Mutating a minibinder against a Deinococcus carboxymuconolactone decarboxylase family protein

The site on this target, a carboxymuconolactone decarboxylase family protein from Deinococcus, is a mostly helical surface where aliphatic and aromatic side chains lie beside charged and amide groups. A binder has to cover the greasy parts while leaving the polar groups with partners, either its own side chains or water. The binder here is a helical miniprotein of 86 residues.

Target sequence: MWESGGIRLTDRERHTIPLGMLAALGREKELGGHVRATANRGVSERDLSDVLQWVAIYAGVPAALGAFNTARRVYTEKPEG

Starting binder sequence: PSLRFRLFAIENLGRAFRRLLRPEGVSPADAGESPRVRRFLEQTRDFVVEEARQASPADREAMFRQVSRLFPPDFVRAARRELGLD

Predicted complex (target, then binder):
Amino acid sequence: MWESGGIRLTDRERHTIPLGMLAALGREKELGGHVRATANRGVSERDLSDVLQWVAIYAGVPAALGAFNTARRVYTEKPEG
Amino acid sequence: PSLRFRLFAIENLGRAFRRLLRPEGVSPADAGESPRVRRFLEQTRDFVVEEARQASPADREAMFRQVSRLFPPDFVRAARRELGLD
Repeated sequence: MWESGGIRLTDRERHTIPLGMLAALGREKELGGHVRATANRGVSERDLSDVLQWVAIYAGVPAALGAFNTARRVYTEKPEG
Repeated sequence: PSLRFRLFAIENLGRAFRRLLRPEGVSPADAGESPRVRRFLEQTRDFVVEEARQASPADREAMFRQVSRLFPPDFVRAARRELGLD
């Protein structure tokens, strides 16, 4: 456990961590579903882009490119918007 | 792949590059000294070159205008060299 100011993950962290993991693992169908599920629940397109930039740095550019494509496809669908 | 996707990907990779430089302590002028920075730029260049080979001349020019704004001159020159561009 860390010091008192950072003991728990925030709700946003609990949503963005799976996005990063699915992107890094190349789980594109699952990633698309998770992006869709969080799109209007406190994870903005800017937040997702930020997550995927970290994926490019630590997991590799190819993994990030697959995730960029998946995320952009979901946002251009916008079935609920 | 659409030009829109290519530019979106390049923009995000440019932002990731700047972020990478901050944790590594390597300035943009010294890019290529860190193994992680070198690997990131090599992978990014592979993407840029591959997409540029398949793009129309006009789309290629648009891509390189954006790449030139986001990446060091040496990166741009290396990518152009692989494509036979000046």

All structures and outcomes below come from computation, and none has been checked by experiment. Each design is compared with the template, meaning the best design so far. At the start, the binder meets the target with its first two helices.

The first design combines Arg6Ile in helix 1 with Phe40Tyr in helix 2, and predicted affinity is essentially unchanged. Position 6 has no lasting contact with the target in either form. Tyr40 rests against the target's Ala56 and Val61 just as phenylalanine does, suggesting that the added hydroxyl is accommodated. Neither mutation is kept.

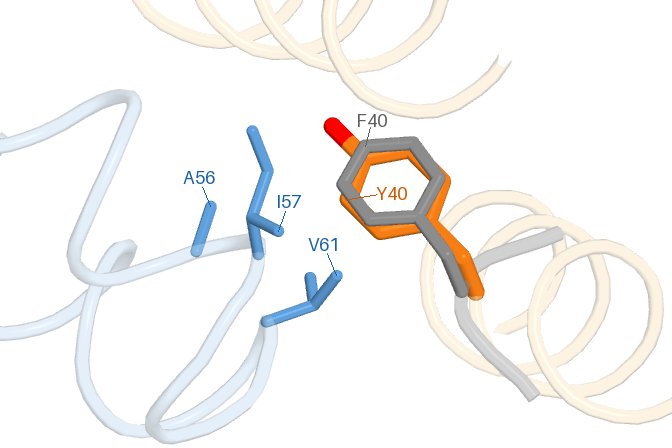
Phe40Tyr beside Ala56, Ile57 and Val61, with the old side chain gray, the new one orange and the target's residues blue. Dashes in these pictures mark polar contacts in a single prediction; only those that persist from model to model count as bonds in the text.

Gly32Ser with Phe47Tyr is level with the template by the score. Loop position 32 stays off the target, and either ring at position 47 in helix 2 lies against the target's Leu65. The template stays as it is.

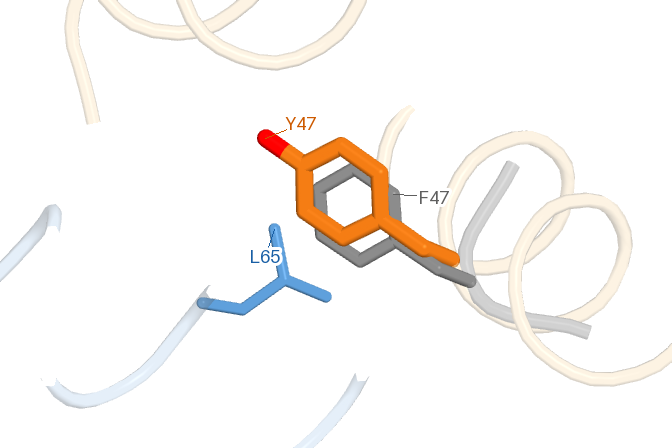
Phe47Tyr next to the target's Leu65.

Arg19Glu with Phe47Leu gives a large predicted loss and is discarded. In helix 1, Arg19 forms a salt bridge with the target's Asp50 and lies along Trp54 and Ile57, whereas glutamate only grazes Ile57. Leu47 still meets the target's Leu65 and adds Val61. The charge reversal near an aspartate is therefore the likelier cause, although the two mutations are not separated.

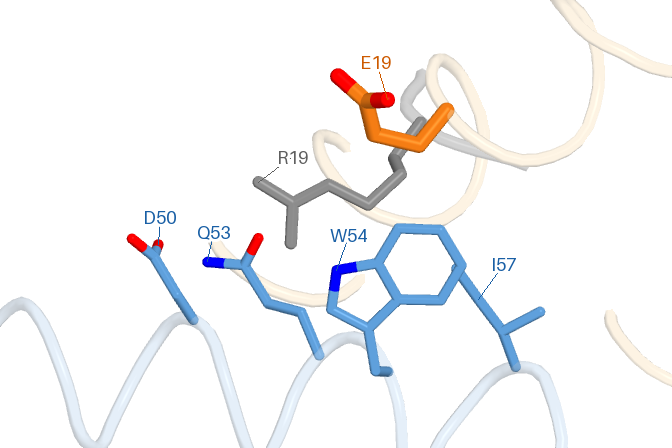
Arg19Glu among target residues Asp50, Gln53, Trp54 and Ile57.

Phe40Ala and Thr44Asp, both in helix 2, make a far poorer predicted binder. In the template, Phe40 covers the target's Ala56 and Val61, and Thr44 brushes Val61. The variant cannot be placed reliably on the target, so its contacts are unknown. Removing a ring and putting a carboxylate beside the same nonpolar patch could each be costly.

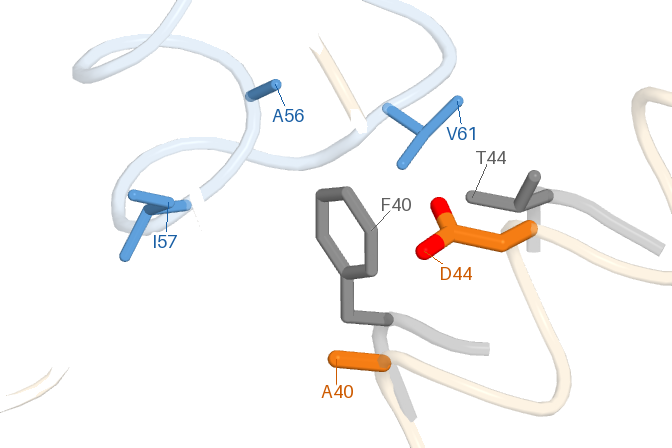
Phe40Ala and Thr44Asp laid onto the template's pose, near target residues Ala56, Ile57 and Val61.

Phe5Thr with Arg36Leu brings neither a predicted gain nor a loss. Phe5 in helix 1 lies against the target's Phe68, Asn69 and Arg72, while threonine only just reaches the last two. Leu36 in helix 2 retains arginine's contact with the target's Tyr58 and adds Ile57. The changes may offset each other, or both may matter little, and neither is adopted.

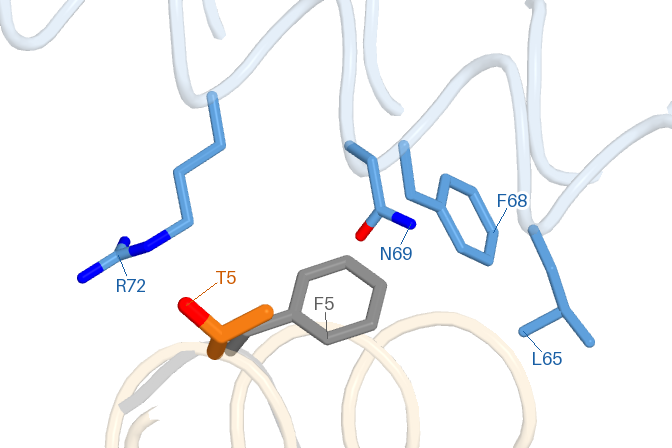
Phe5Thr facing target residues Leu65, Phe68, Asn69 and Arg72.

With Ala16Tyr and Arg19Gln, both in helix 1, predicted affinity decreases sharply. Ala16 sits against the target's Gln53 and Ile57, about one turn from the Arg19 salt bridge. No dependable bound arrangement emerges for the variant. Tyrosine may be too large for the space of a methyl group, and glutamine cannot supply the charge that pairs with the target's Asp50.

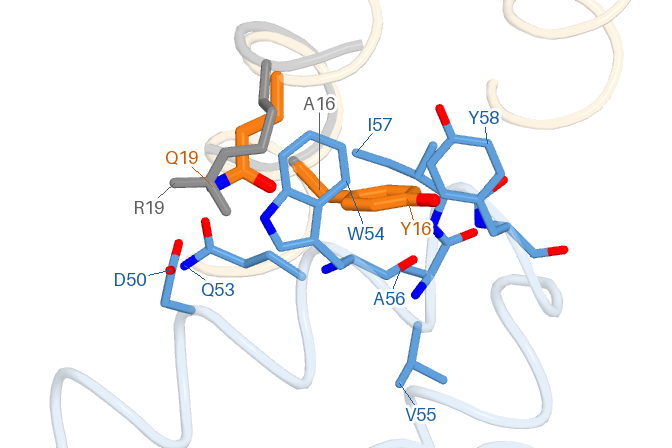
Ala16Tyr and Arg19Gln superimposed on the template's pose, with target residues including Asp50, Gln53, Trp54 and Ile57.

The design carrying Phe5His and Phe47Tyr is expected to bind about as well as the template, which is retained. Histidine keeps the target's Arg72 but gives up Phe68 and Asn69, and Tyr47 again meets Leu65. Since no new contact appears at position 47 to compensate, the wider reach of Phe5 seems dispensable.

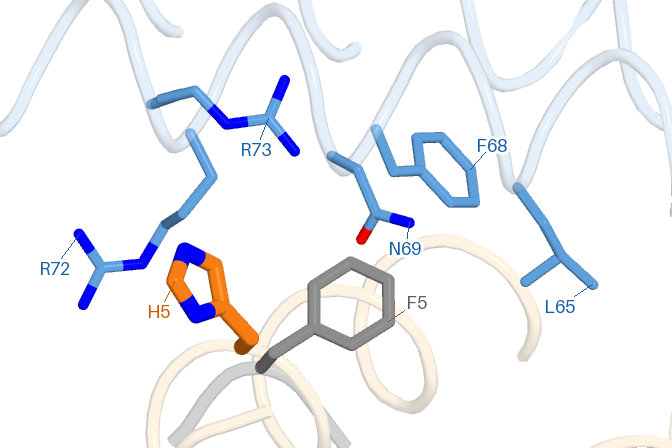
Phe5His near target residues including Phe68, Asn69 and Arg72.

Pro23Leu with Ala52Gly is a better predicted binder and becomes the template. Pro23 in helix 1 makes no persistent contact, but leucine reaches the target's Tyr58. Position 52 in helix 2 is off the interface before and after. Nonpolar packing against the aromatic ring plausibly explains the gain, and replacing proline may also suit the helix, though a contribution from Gly52 cannot be excluded.

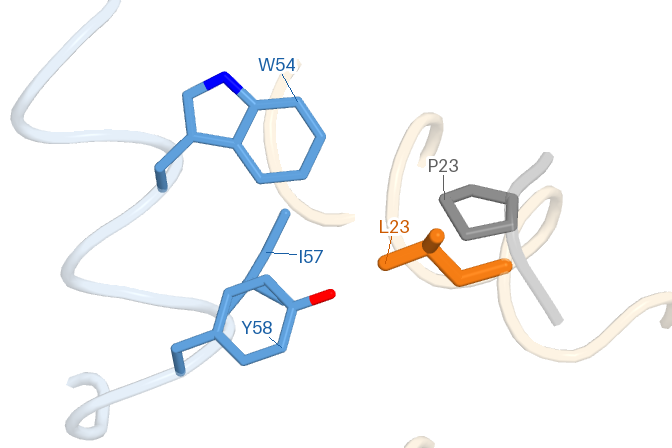
Pro23Leu alongside target residues Trp54, Ile57 and Tyr58.

On adding Ala9Val and Pro35Ala, predicted affinity increases, and both are carried forward. Ala9 in helix 1 only skims the target's Leu65 and Phe68, whereas valine settles against Phe68. Position 35 in helix 2 has no stable contact either way. Elsewhere, the binder's Phe8 gains the target's Ser49, and the binder's Leu13 loses Phe68. Valine may fill a gap and shift the helix a little, but the loss of proline could also help.

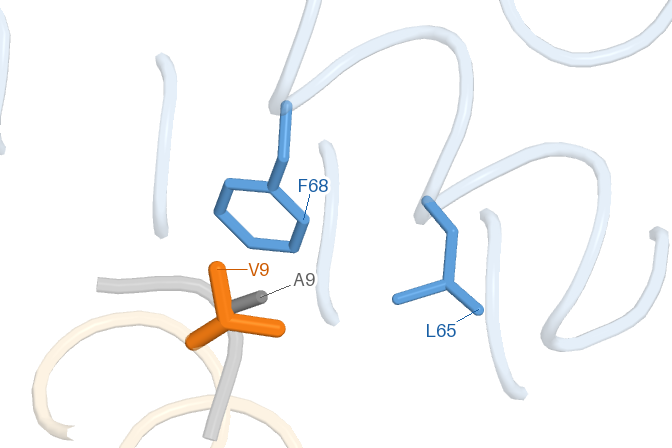
Ala9Val opposite the target's Leu65 and Phe68.

Phe8Glu with Phe40Tyr matches the new template by the score and is not kept. Phe8 in helix 1 contacts the target's Ser49 and Phe68, while glutamate hardly reaches Ser49. The binder's Arg15 also loses its contact with the target's Gln53. Tyr40 preserves the packing on Ala56 and Val61. The lost contacts apparently contribute little.

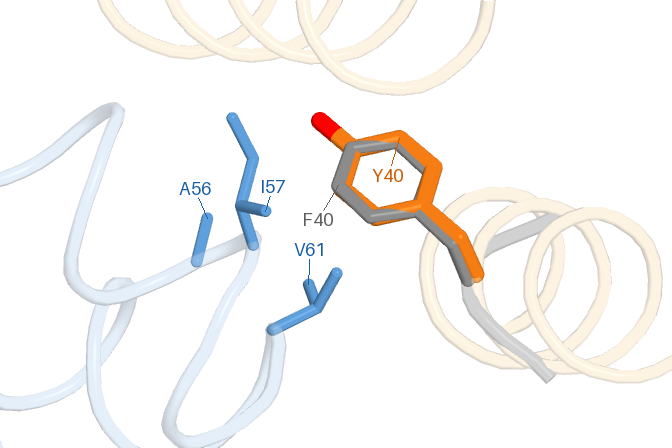
Phe40Tyr with target residues Ala56, Ile57 and Val61.

Phe5Trp with Ala16Leu is far inferior by the score. The template has Phe5 against the target's Phe68, Asn69 and Arg72, and Ala16 against Gln53 and Ile57, but the variant's placement is too uncertain to assign contacts. Both side chains grow, so crowding is a reasonable guess. Position 5 has accepted smaller residues, which does not show that it can hold tryptophan.

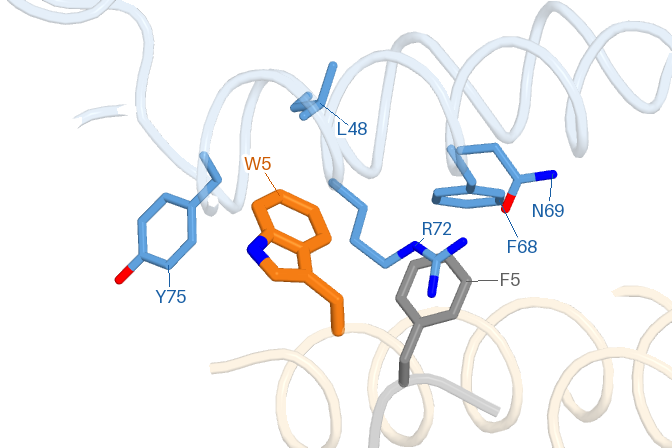
Phe5Trp amid target residues including Phe68, Asn69, Arg72 and Tyr75.

Asp74Ala and Asp86Ala leave predicted affinity about where it is. Neither position 74 in helix 4 nor position 86 at the chain's end engages the target, with or without its carboxylate. Removing these negative charges offers no evident benefit, and the template keeps both aspartates.

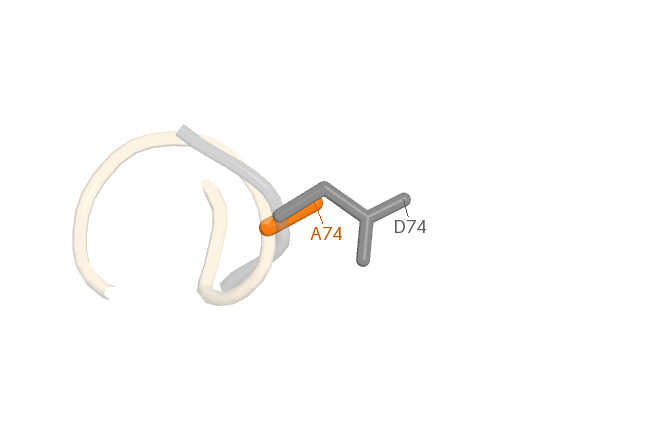
Asp74Ala, with no target residue close enough to be drawn.

Arg15Asn with Phe47Tyr is a comparable predicted binder, so the template stands. Arg15 in helix 1 leans on the target's Gln53, which the shorter asparagine touches only lightly. Tyr47 stays on Leu65. The Arg15 contact again looks expendable.

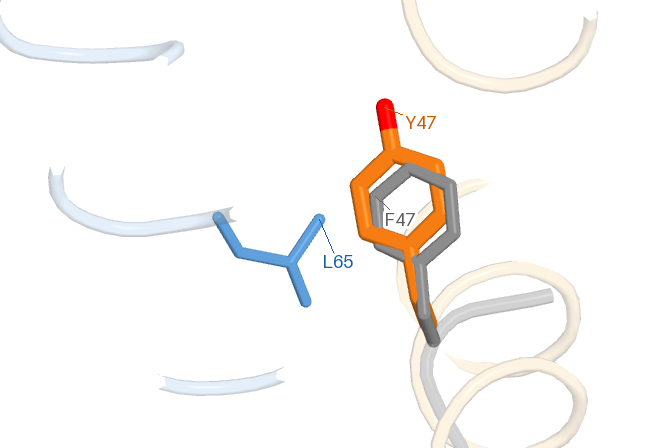
Phe47Tyr and the neighboring target residue Leu65.

Pairing Leu23Ile with Phe47Tyr makes no appreciable difference by the score. Isoleucine holds the target's Tyr58 and adds Trp54, while Tyr47 maintains the Leu65 contact. Either aliphatic side chain seems to serve at position 23, and the extra contact brings no evident reward. Leucine remains in the template.

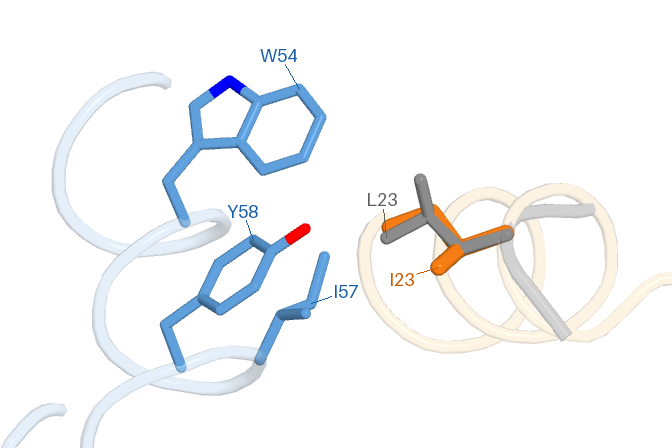
Leu23Ile beside target residues Trp54, Ile57 and Tyr58.

The design with Val9Ile and Ala16Leu is expected to be a much weaker binder. The mutations enlarge side chains that already touch the target, Val9 at Phe68 and Ala16 at Gln53 and Ile57, and no trustworthy complex results. Leu16 has now accompanied a large loss with two different partners, which points to limited room there without clearing Ile9.

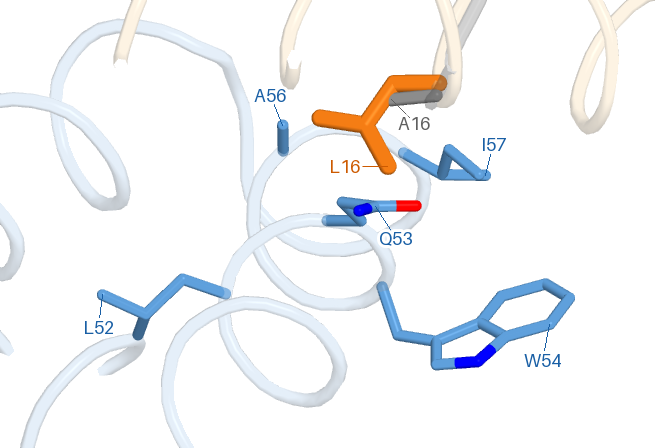
Ala16Leu laid onto the template's pose, near target residues including Gln53, Ala56 and Ile57.

Phe8Trp with Ala16Met produces a large predicted loss. Whether the contacts of Phe8 with the target's Ser49 and Phe68, or of Ala16 with Gln53 and Ile57, survive is unclear, because the binding mode is unresolved. Even flexible methionine may be too big for position 16, although the bulk of Trp8 could share the blame.

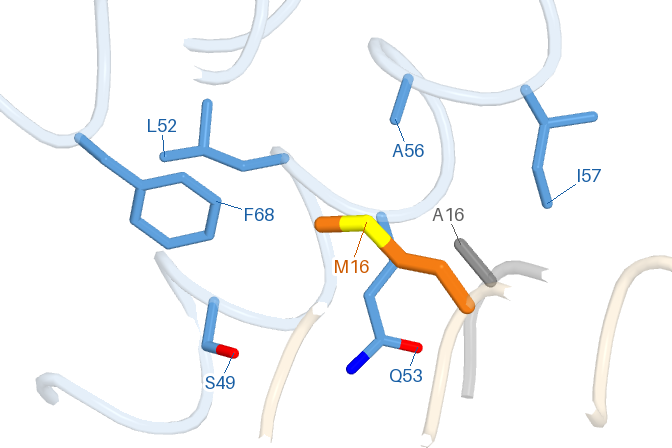
Ala16Met surrounded by target residues including Leu52, Gln53, Ala56 and Ile57.

Phe40Lys and Gln43Lys yield a far poorer predicted binder. In the template's helix 2, Phe40 covers the target's Ala56 and Val61, while Gln43 hydrogen bonds to the Val61 backbone and rests against Val61 and Pro62. The variant has no reliable docked position. Two charged amines are probably a poor match for this largely nonpolar patch, where they would shed water with little compensation.

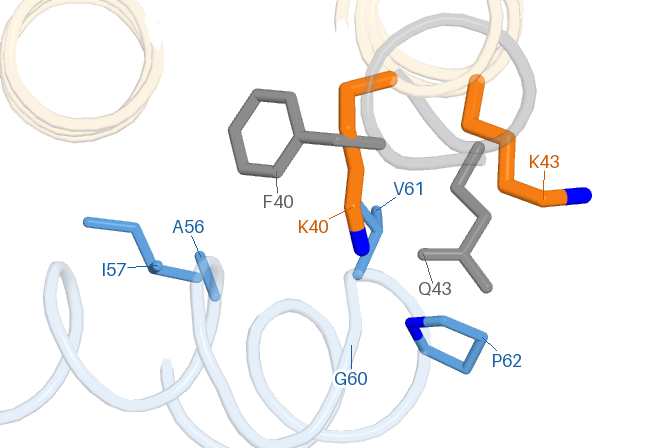
Phe40Lys and Gln43Lys by target residues Ala56, Ile57, Gly60, Val61 and Pro62.

With Asn12Leu and Leu23Arg, predicted affinity decreases greatly. Asn12 in helix 1 hydrogen bonds to the target's Gln53 and touches Phe68; leucine keeps only packing against Gln53. Arg23 meets the target's Trp54 and Tyr58 and hydrogen bonds to Tyr58. Elsewhere, the binder's Phe8 leaves Ser49, Arg15 leaves Gln53, and Arg19 loses a hydrogen bond to Gln53. Depriving the target's Gln53 of polar partners is the more persuasive explanation, but Arg23 may also disturb the fit.

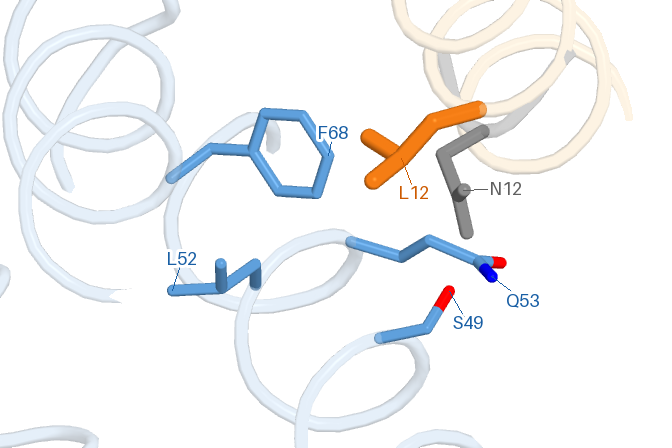
Asn12Leu with target residues Ser49, Leu52, Gln53 and Phe68.

Phe5Gln with Gln43Leu is inferior by the score. Gln5 loses the target's Asn69 and retains only faint contact with Phe68 and Arg72. Leu43 still lies against the target's Val61 and Pro62 but cannot make the backbone hydrogen bond, and the binder's Leu13 loses Val61. Because position 5 has tolerated threonine and histidine, the missing hydrogen bond is the likelier cause.

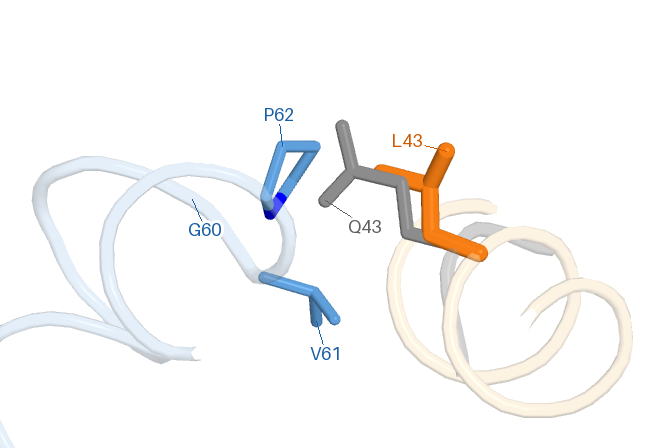
Gln43Leu at the target's loop residues Gly60, Val61 and Pro62.

The best design overall is the template carrying Ala9Val, Pro23Leu, Pro35Ala and Ala52Gly. It is a far better predicted binder than the starting design, and its interface is modelled with confidence.

Final binder sequence: PSLRFRLFVIENLGRAFRRLLRLEGVSPADAGESARVRRFLEQTRDFVVEEGRQASPADREAMFRQVSRLFPPDFVRAARRELGLD

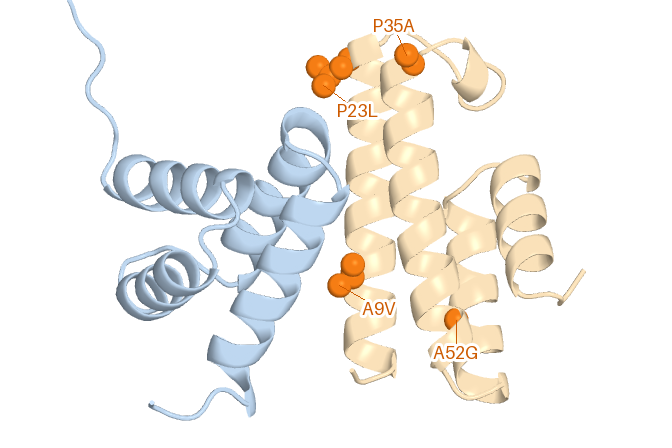
The whole final complex, with the target pale blue, the binder pale orange and the side chains that differ from the start as orange spheres.

Against this target, the predictions favor nonpolar packing around a few specific polar contacts, with the caution that every mutation is judged as one of a pair. On binder helix 1, they favor Asn12 hydrogen bonding to the target's Gln53, Arg19 pairing with Asp50, and a small alanine between them at position 16. Aliphatic side chains flank this group: valine at 9 against the target's Phe68, and leucine or isoleucine at 23 against Tyr58. The binder's Leu13 and Leu20 cover Val61 and Ile57 but are never varied. On helix 2, the preference is for an aromatic ring at 40 over the target's Ala56 and Val61, glutamine at 43 for the Val61 backbone, and phenylalanine or tyrosine at 47 on Leu65.

Binder positions 5, 8 and 15 accept some smaller or polar residues despite touching the target. The changes to avoid, by these predictions, are added bulk at 16, loss of the positive charge at 19, leucine in place of the hydrogen-bonding amides at 12 and 43, and charged groups facing the patch around the target's Val61.